# Side-chain edits in a minibinder against an Aureispira ankyrin repeat protein

The starting design was a 78-residue minibinder modelled against an ankyrin repeat domain-containing protein from an unclassified Aureispira, possibly a single domain of it. All structures and binding outcomes described here were computed, not measured.

Target sequence: MASNLTSYNLVIHALRQGSTIDWIKLAKKIHDFPNGCDALIGRRWITNAIDCGSFQSVVWMLSQEVDLNFVDEEGYSVLHSCIDRYLPSKYTIMQLLIDYNAPIDIGTKEHQLAVNGWSPLHMAVARKDIQAVRLLLKNGANTTLRTCIDNYATAREEARYYGYLDIAALL

Starting binder sequence: MEKDFTVETSFRISDGKRVARVEGRSLDGESRKIRDYVLKSEKQKRALQKALNEAYAKAPDLHEKHVRLLLAVKEILK

Predicted starting complex, target first:
């Protein structure tokens, strides 16, 4: 635990503040970086980078052809994680992930740790994030998918339920 | 500059399941981070509330708060 936390924090610091030289050195030193999971909480390093890393760290990791075709233990794909990114370049990263073929219509199944049943489009609606909604629609997000919990609803039905009429009008 | 966040937890029954919703919301209201967890017992509910308080009280930023919460949730929901 303590050594895993120290190694985790070292990589996170490099993702936040480092450069290509730092990431290349880490990739030689840490077997599961960049295309695996951290040893602390078991998250994919790309997910960690999307959550707290610089834009350049995400670009570099994508250049390493890391796997984007996954759903984590919380039911989150890379697009779900990006919708929850509070740091700069969120929407640029969303489009970049899509350009690298991140699955758009994923994550609607029940998962062990979290049970939202949301596609990225549902999640963008739940966050009242009209810019993410527009971006996902532009890229062909399926508006007919239904949640697997709560209202069993399309994204439009969720938007109307929450009173987000401007978002509902787009859907 | 790192936004300061508050956290709220709400509980509901959905399709027969106990669901905890953990919401992190920036003080300016422009950013939200929401997670839903399925709980199997009232004991798990109380454990989650305690872990959440400890994680959010001690961690310096939202990512670290989330990391600490995930570590606790994995142990709680084992």
């Amino acid at each position: 635990m303590a050594s895993n936390l120290t190694s985790y924090n070292l990589v996170i610091h490099a993702l936040r503040q480092g450069s290509t030289i730092d990431w290349i050195k880490l990739a030689k030193k840490i077997h599961d970086f960049p295309n695996g999971c951290d040893a602390l909480i078991g998250r994919r390093w790309i997910t960690n980078a999307i959550d707290c890393g610089s834009f350049q760290s995400v670009v570099w990791m994508l250049s390493q052809e890391v796997d984007l075709n996954f759903v984590d233990e919380e039911g989150y794909s890379v697009l779900h994680s990006c919708i929850d990114r509070y740091l700069p370049s969120k929407y640029t990263i969303m489009q970049l992930l899509i350009d690298y073929n991140a699955p758009i219509d994923i994550g609607t199944k029940e998962h062990q740790l979290a049970v939202n049943g949301w596609s990225p489009l549902h999640m963008a609606v739940a966050r009242k994030d009209i810019q993410a909604v527009r971006l996902l629609l532009k890229n062909g997000a399926n508006t007919t998918l239904r949640t697997c919990i709560d209202n069993y609803a399309t994204a439009r039905e969720e938007a109307r339920y929450y009173g987000y009429l401007d978002i509902a009008a787009l859907l | 500059m790192e936004k300061d966040f508050t956290v709220e937890t709400s509980f509901r029954i959905s399709d027969g399941k106990r669901v905890a919703r953990v919401e992190g919301r920036s003080l300016d209201g422009e950013s939200r981070k929401i997670r839903d967890y399925v709980l199997k017992s009232e004991k798990q509910k109380r454990a989650l509330q305690k872990a959440l308080n400890e994680a959010y009280a001690k961690a310096p930023d939202l990512h670290e708060k989330h990391v600490r919460l995930l570590l606790a949730v994995k142990e709680i929901l084992k």

The binder sat on the target through its strands, their loops and its second helix. Its first strand met target Asp150, its fourth ran along target Val115, and the helix lay across target Tyr8, Ile41 and Asp51.

Each design was compared with the baseline, the best design up to that point. Throughout, edited residues belong to the binder and their contact partners to the target.

## 1. Arg35 and Lys74

Arginine 35 to glycine was combined with lysine 74 to isoleucine. Arg35 had formed salt bridges with Glu74 and Asp84 and packed on Tyr76. Lys74 had paired with Glu73 and hydrogen-bonded to the Ile41 backbone.

The edits pushed predicted binding downward, and no reliable pose emerged. Removing positive charges that faced acidic residues was a plausible cause.

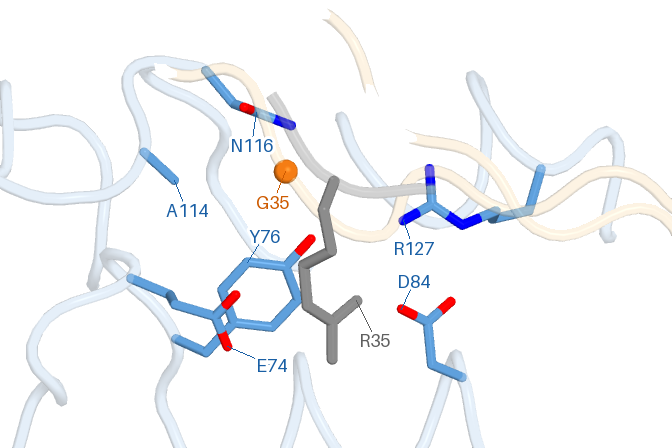
Arginine 35 to glycine, overlaid on the baseline pose near target Glu74, Tyr76 and Asp84, with the old side chain gray, the new orange and target residues blue. Each close-up shows one of several predicted models, with close polar atoms joined by dashes; the description keeps to bonds found in a majority of the models.

## 2. Asp36 and Lys50

Aspartate 36 to glutamate accompanied lysine 50 to arginine. Asp36, on the fourth strand, had shared a backbone hydrogen bond with Val115, while Lys50 had no lasting contact.

The computed effect on binding was neutral. Glu36 only grazed Leu113 through Asn116, and Arg50 stayed clear of the target, suggesting that the backbone bond was dispensable here.

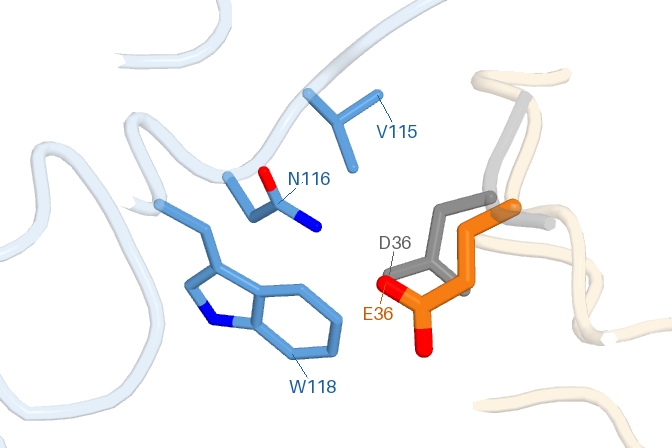
Aspartate 36 to glutamate, beside target Val115, Asn116 and Trp118.

## 3. Asp36 and Leu70

Aspartate 36 to serine was paired with leucine 70 to alanine. Asp36 had bonded to Val115 and lain near the like-charged Asp150. Leu70 had packed against Arg43 and Glu74.

Versus the baseline, this design was predicted to bind about equally well. Both smaller residues made only faint contact, so neither original side chain appeared essential.

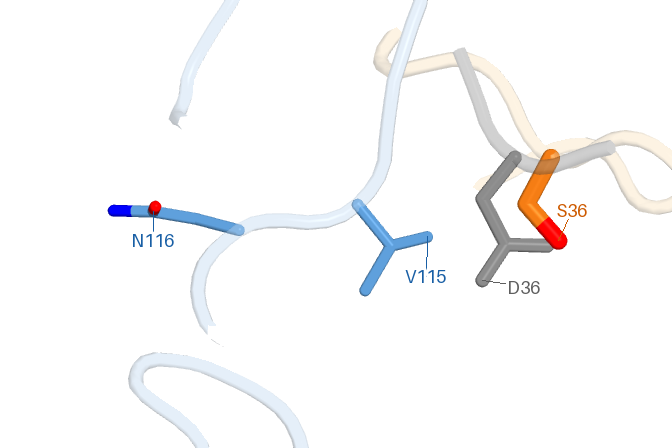
Aspartate 36 to serine, beside target Val115 and Asn116.

## 4. Asp15, Ser31 and Arg32

The edits were aspartate 15 to asparagine, serine 31 to tryptophan and arginine 32 to leucine. Asp15 had hydrogen-bonded to Tyr152, and Ser31 had brushed Tyr86. Arg32 had bonded to the Ala126 backbone and rested against Arg127.

Together they moved predicted binding upward, and this design became the baseline. Asn15 packed on Tyr152, Trp31 packed on Tyr86, and the Leu32 backbone bonded to Arg127. Binder Asp36 also gained a hydrogen bond to Asn116. Removing a positive charge beside Arg127 may have helped, although no edit was isolated.

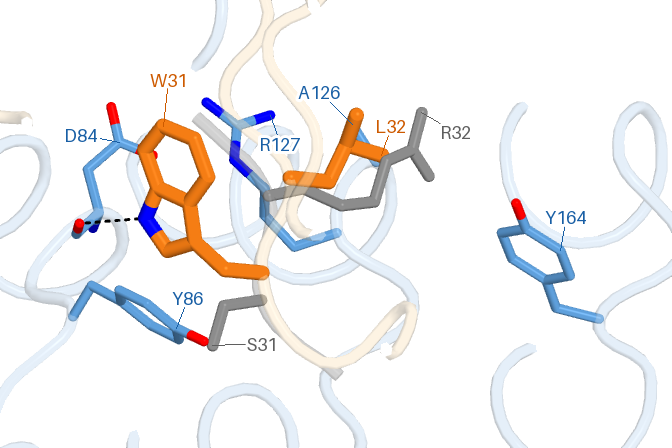
Arginine 32 to leucine and serine 31 to tryptophan, near target Tyr86, Ala126 and Arg127.

## 5. Phe5, Lys33 and Asp36

This design carried phenylalanine 5 to histidine, lysine 33 to methionine and aspartate 36 to proline. Phe5 had packed on Tyr86 and Lys33 on Asp84, while Asp36 had bonded to Val115 and Asn116.

The computed verdict was strongly unfavorable, with no dependable pose. Proline may have distorted the strand in a way glutamate and serine had not, and methionine removed a positive charge from an acidic patch.

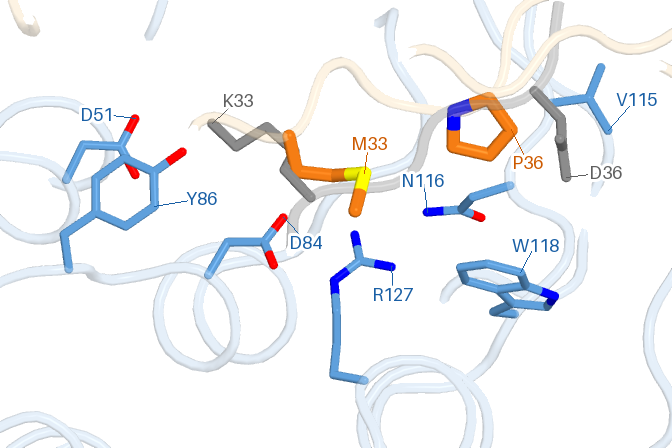
Aspartate 36 to proline and lysine 33 to methionine, near target Asp84, Val115 and Asn116.

## 6. Ser14 and Lys33

Serine 14 to tyrosine was made with lysine 33 to asparagine. Ser14 had packed on Ile149 and hydrogen-bonded to the backbone and side chain of Asp150. Lys33 had lain against Asp84.

The design was predicted to bind worse than the baseline and could not be placed confidently. Tyrosine was perhaps too bulky for the serine's site, and position 33 again lost its charge.

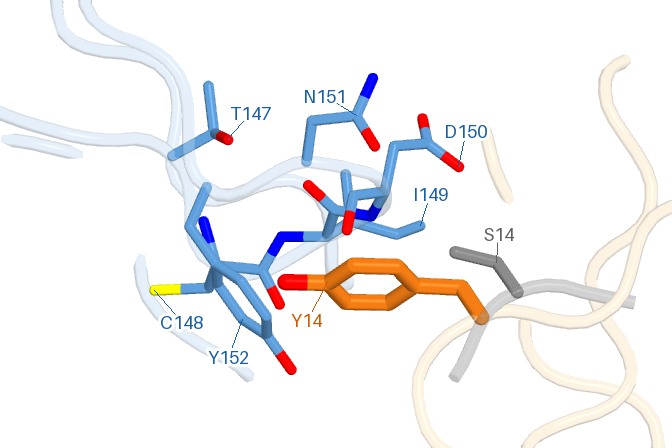
Serine 14 to tyrosine, overlaid on the baseline pose near target Ile149, Asp150 and Tyr152.

## 7. Phe5 and Arg21

Phenylalanine 5 to tyrosine accompanied arginine 21 to lysine. Phe5 had packed on Tyr86, and Arg21 had just reached Trp118 and Tyr162.

These edits lowered predicted binding. Neither new residue held a contact. Binder Leu32 lost its bond to Arg127 and binder Asp36 left Asn116, while binder Ile34 regained a backbone bond to Tyr76. Which shift mattered was unclear.

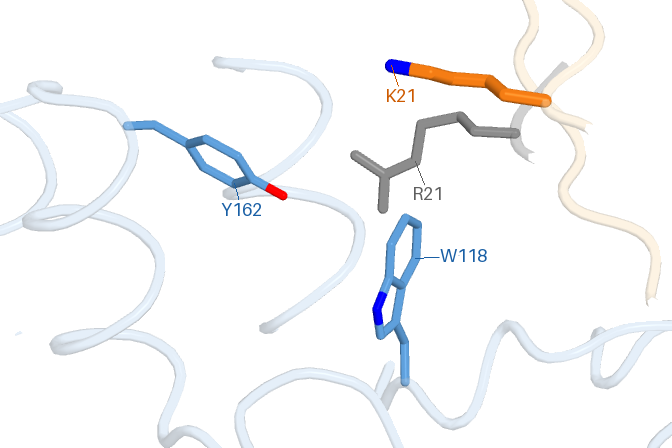
Arginine 21 to lysine, near target Trp118 and Tyr162.

## 8. Arg35 and His63

Arginine 35 to methionine was combined with histidine 63 to glutamate. Arg35 had bridged Glu74 and Asp84. His63, on the second helix, had hydrogen-bonded to Tyr8 and Asp51 and packed on Ile12 and Cys52.

The prediction for binding was unfavorable, and the pose was uncertain. Methionine could not form salt bridges, and glutamate probably faced repulsion from Asp51.

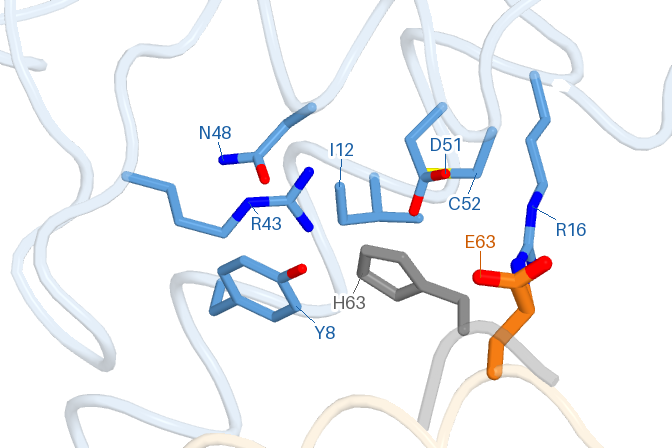
Histidine 63 to glutamate, among target Tyr8, Ile12, Asp51 and Cys52.

## 9. Phe5, Ile34 and Asp61

The edits were phenylalanine 5 to histidine, isoleucine 34 to phenylalanine and aspartate 61 to glycine. Phe5 had touched Tyr86, Ile34 had packed on Trp118 and Arg127, and Asp61 had paired with Arg16.

Modelled binding roughly matched the baseline. His5 and Gly61 made no steady contact, but Phe34 packed on Trp118 and Ala126. Binder Glu64 took over the salt bridge to Arg16, possibly compensating.

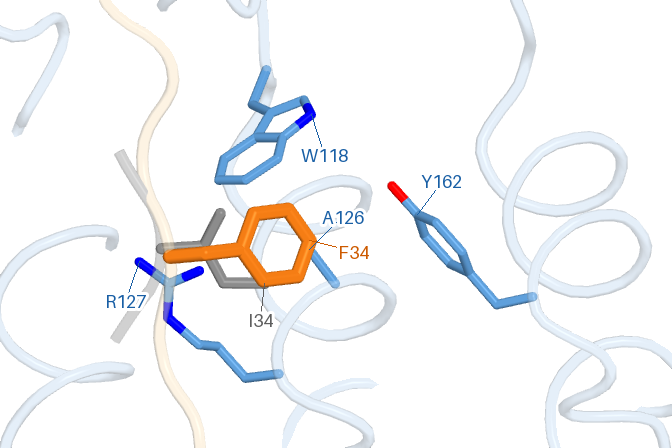
Isoleucine 34 to phenylalanine, beside target Trp118, Ala126 and Arg127.

## 10. Leu32, Tyr37 and His66

This design combined leucine 32 to methionine, tyrosine 37 to methionine and histidine 66 to glutamine. The Leu32 backbone had bonded to Arg127. Tyr37 had hydrogen-bonded to Glu74 and packed on Leu113, and His66 had skimmed Arg43, Asp51 and Glu74.

The edits drove predicted binding downward, leaving no trustworthy pose. Losing the tyrosine ring and hydroxyl was one possible explanation.

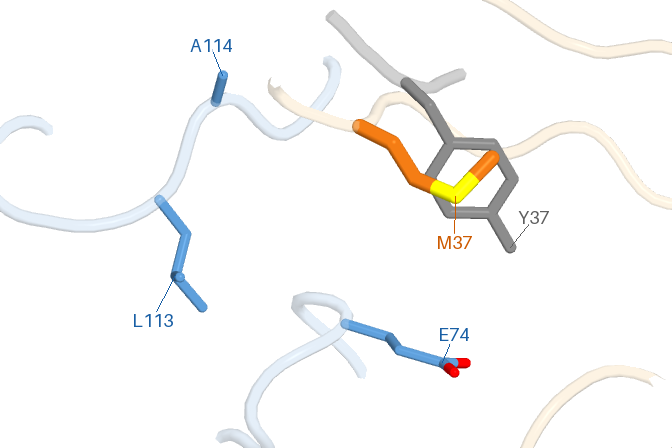
Tyrosine 37 to methionine, near target Glu74, Leu113 and Ala114.

## 11. Trp31 and Asp61

Tryptophan 31 to glutamine was paired with aspartate 61 to glutamate. Trp31 had packed on Tyr86, and Asp61 had formed a salt bridge with Arg16.

The computed effect on binding was unfavorable. Both replacements kept those contacts, although binder Phe5 left Tyr86 and binder Asp36 left Asn116. The contacts offered no clear explanation.

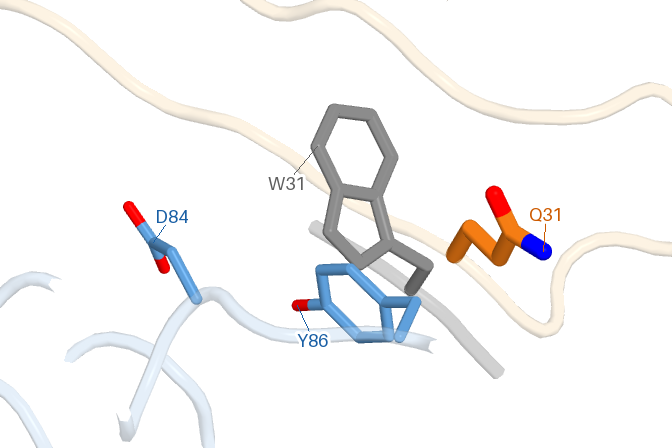
Tryptophan 31 to glutamine, near target Asp84 and Tyr86.

## 12. Ser14, Glu30 and Leu71

The edits were serine 14 to proline, glutamate 30 to tyrosine and leucine 71 to serine. Ser14 had bonded to Asp150, Glu30 had no persistent partner, and Leu71 had packed on Ile41.

Against the baseline, the design was predicted to bind far worse, without a credible pose. Proline lacks both the hydroxyl and the backbone NH of serine, and Ser71 may have been too short to cover Ile41.

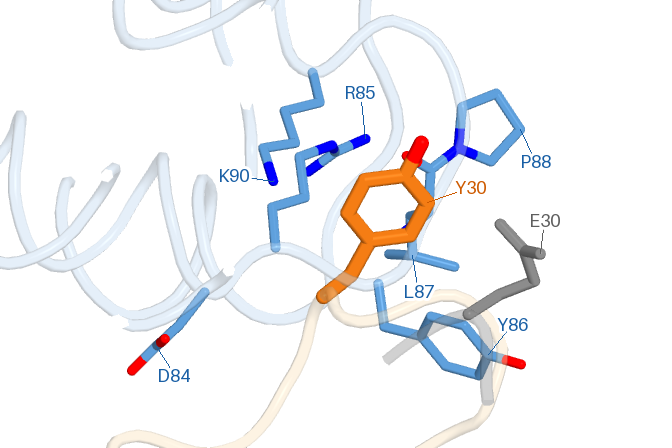
Glutamate 30 to tyrosine, overlaid on the baseline pose near target Arg85, Tyr86 and Leu87.

## 13. Asp36 and Tyr37

Aspartate 36 to asparagine accompanied tyrosine 37 to tryptophan. Asp36 had contacted Val115 and Asn116, and Tyr37 had contacted Glu74 and Leu113.

Predicted binding fell, and the placement was unreliable. Because position 36 had tolerated glutamate and serine, the larger ring and missing hydroxyl at 37 were the likelier cause.

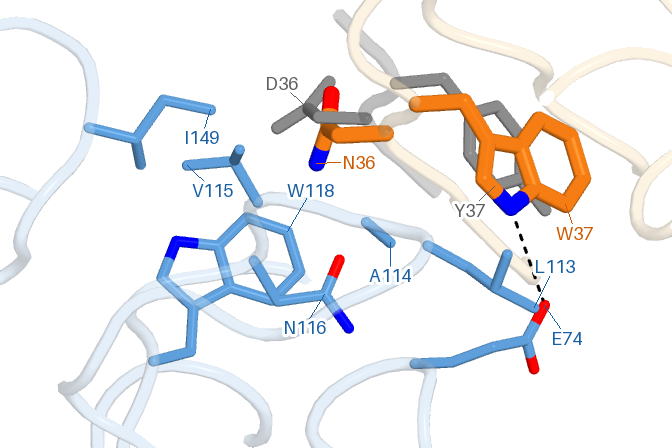
Aspartate 36 to asparagine and tyrosine 37 to tryptophan, near target Glu74, Leu113, Val115 and Asn116.

## 14. Leu71 and Lys74

Leucine 71 to glutamine was made with lysine 74 to arginine. Leu71 had packed on Ile41, while Lys74 had bonded to the Ile41 backbone and paired with Glu73.

The computed verdict on binding was favorable, and this design became the baseline. Both new residues preserved those contacts. Arginine's broader charged group may have suited the site, but the contacts did not explain the gain: binder Arg35 even lost its salt bridges in this model.

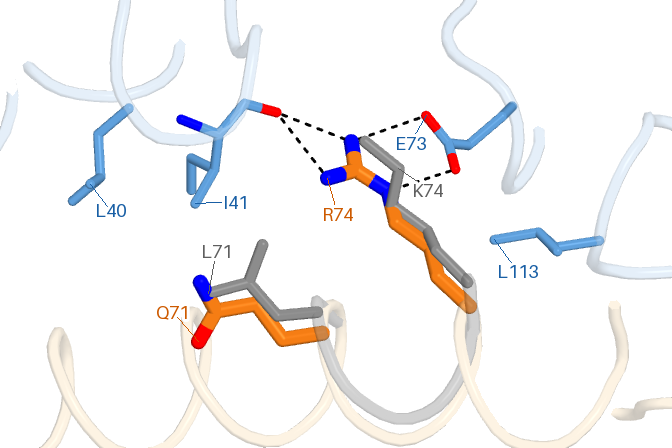
Lysine 74 to arginine and leucine 71 to glutamine, near target Leu40, Ile41 and Glu73.

## 15. Trp31 and Gln49

Tryptophan 31 to serine, a reversion, was combined with glutamine 49 to leucine. Trp31 had by then shifted onto Arg127, and Gln49, on the first helix, had no stable contact.

The design was predicted to bind better than the baseline, and both edits were kept. Ser31 only brushed Arg127, and Leu49 stayed off the target. Binder Lys33 regained contacts with Asp51 and Asp84, while binder Asp36 lost Asn116. The loop may have settled more closely, though neither edit could be credited alone.

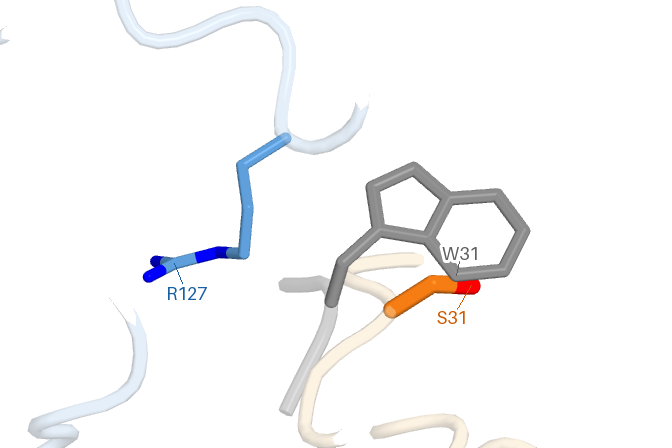
Tryptophan 31 to serine, beside target Arg127.

## The final design and the target's preferences

Design 15 was the best overall, with a confidently modelled interface and predicted binding far better than at the start. It retained Asn15, Leu32, Leu49, Gln71 and Arg74.

Final binder sequence: MEKDFTVETSFRISNGKRVARVEGRSLDGESLKIRDYVLKSEKQKRALLKALNEAYAKAPDLHEKHVRLLQAVREILK

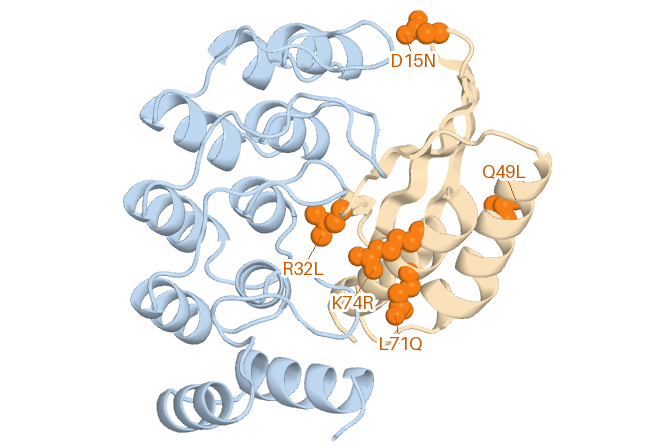
The final complex, with the target pale blue, the binder pale orange and side chains differing from the start as orange spheres.

Because edits came in groups, preferences at single positions remained inferences. The predictions favored positive binder residues facing the target's acids: Lys33 at Asp51 and Asp84, Arg35 at Glu74 and Asp84 (salt bridges present again in the final model), and Arg74 at Glu73. They also favored a small hydroxyl side chain at 14 against Asp150, histidine at 63 between Tyr8 and Asp51, and tyrosine at 37 over Leu113. Uncharged leucine at 32 suited Arg127, a hydrophobic residue at 34 suited Trp118, and leucine or glutamine at 71 covered Ile41. Binder positions 61 and 70 tolerated small residues.

The predictions argued against proline at strand positions 14 and 36, bulk at 14, an acid at 63, and removing the positive charge at 33, 35 or 74.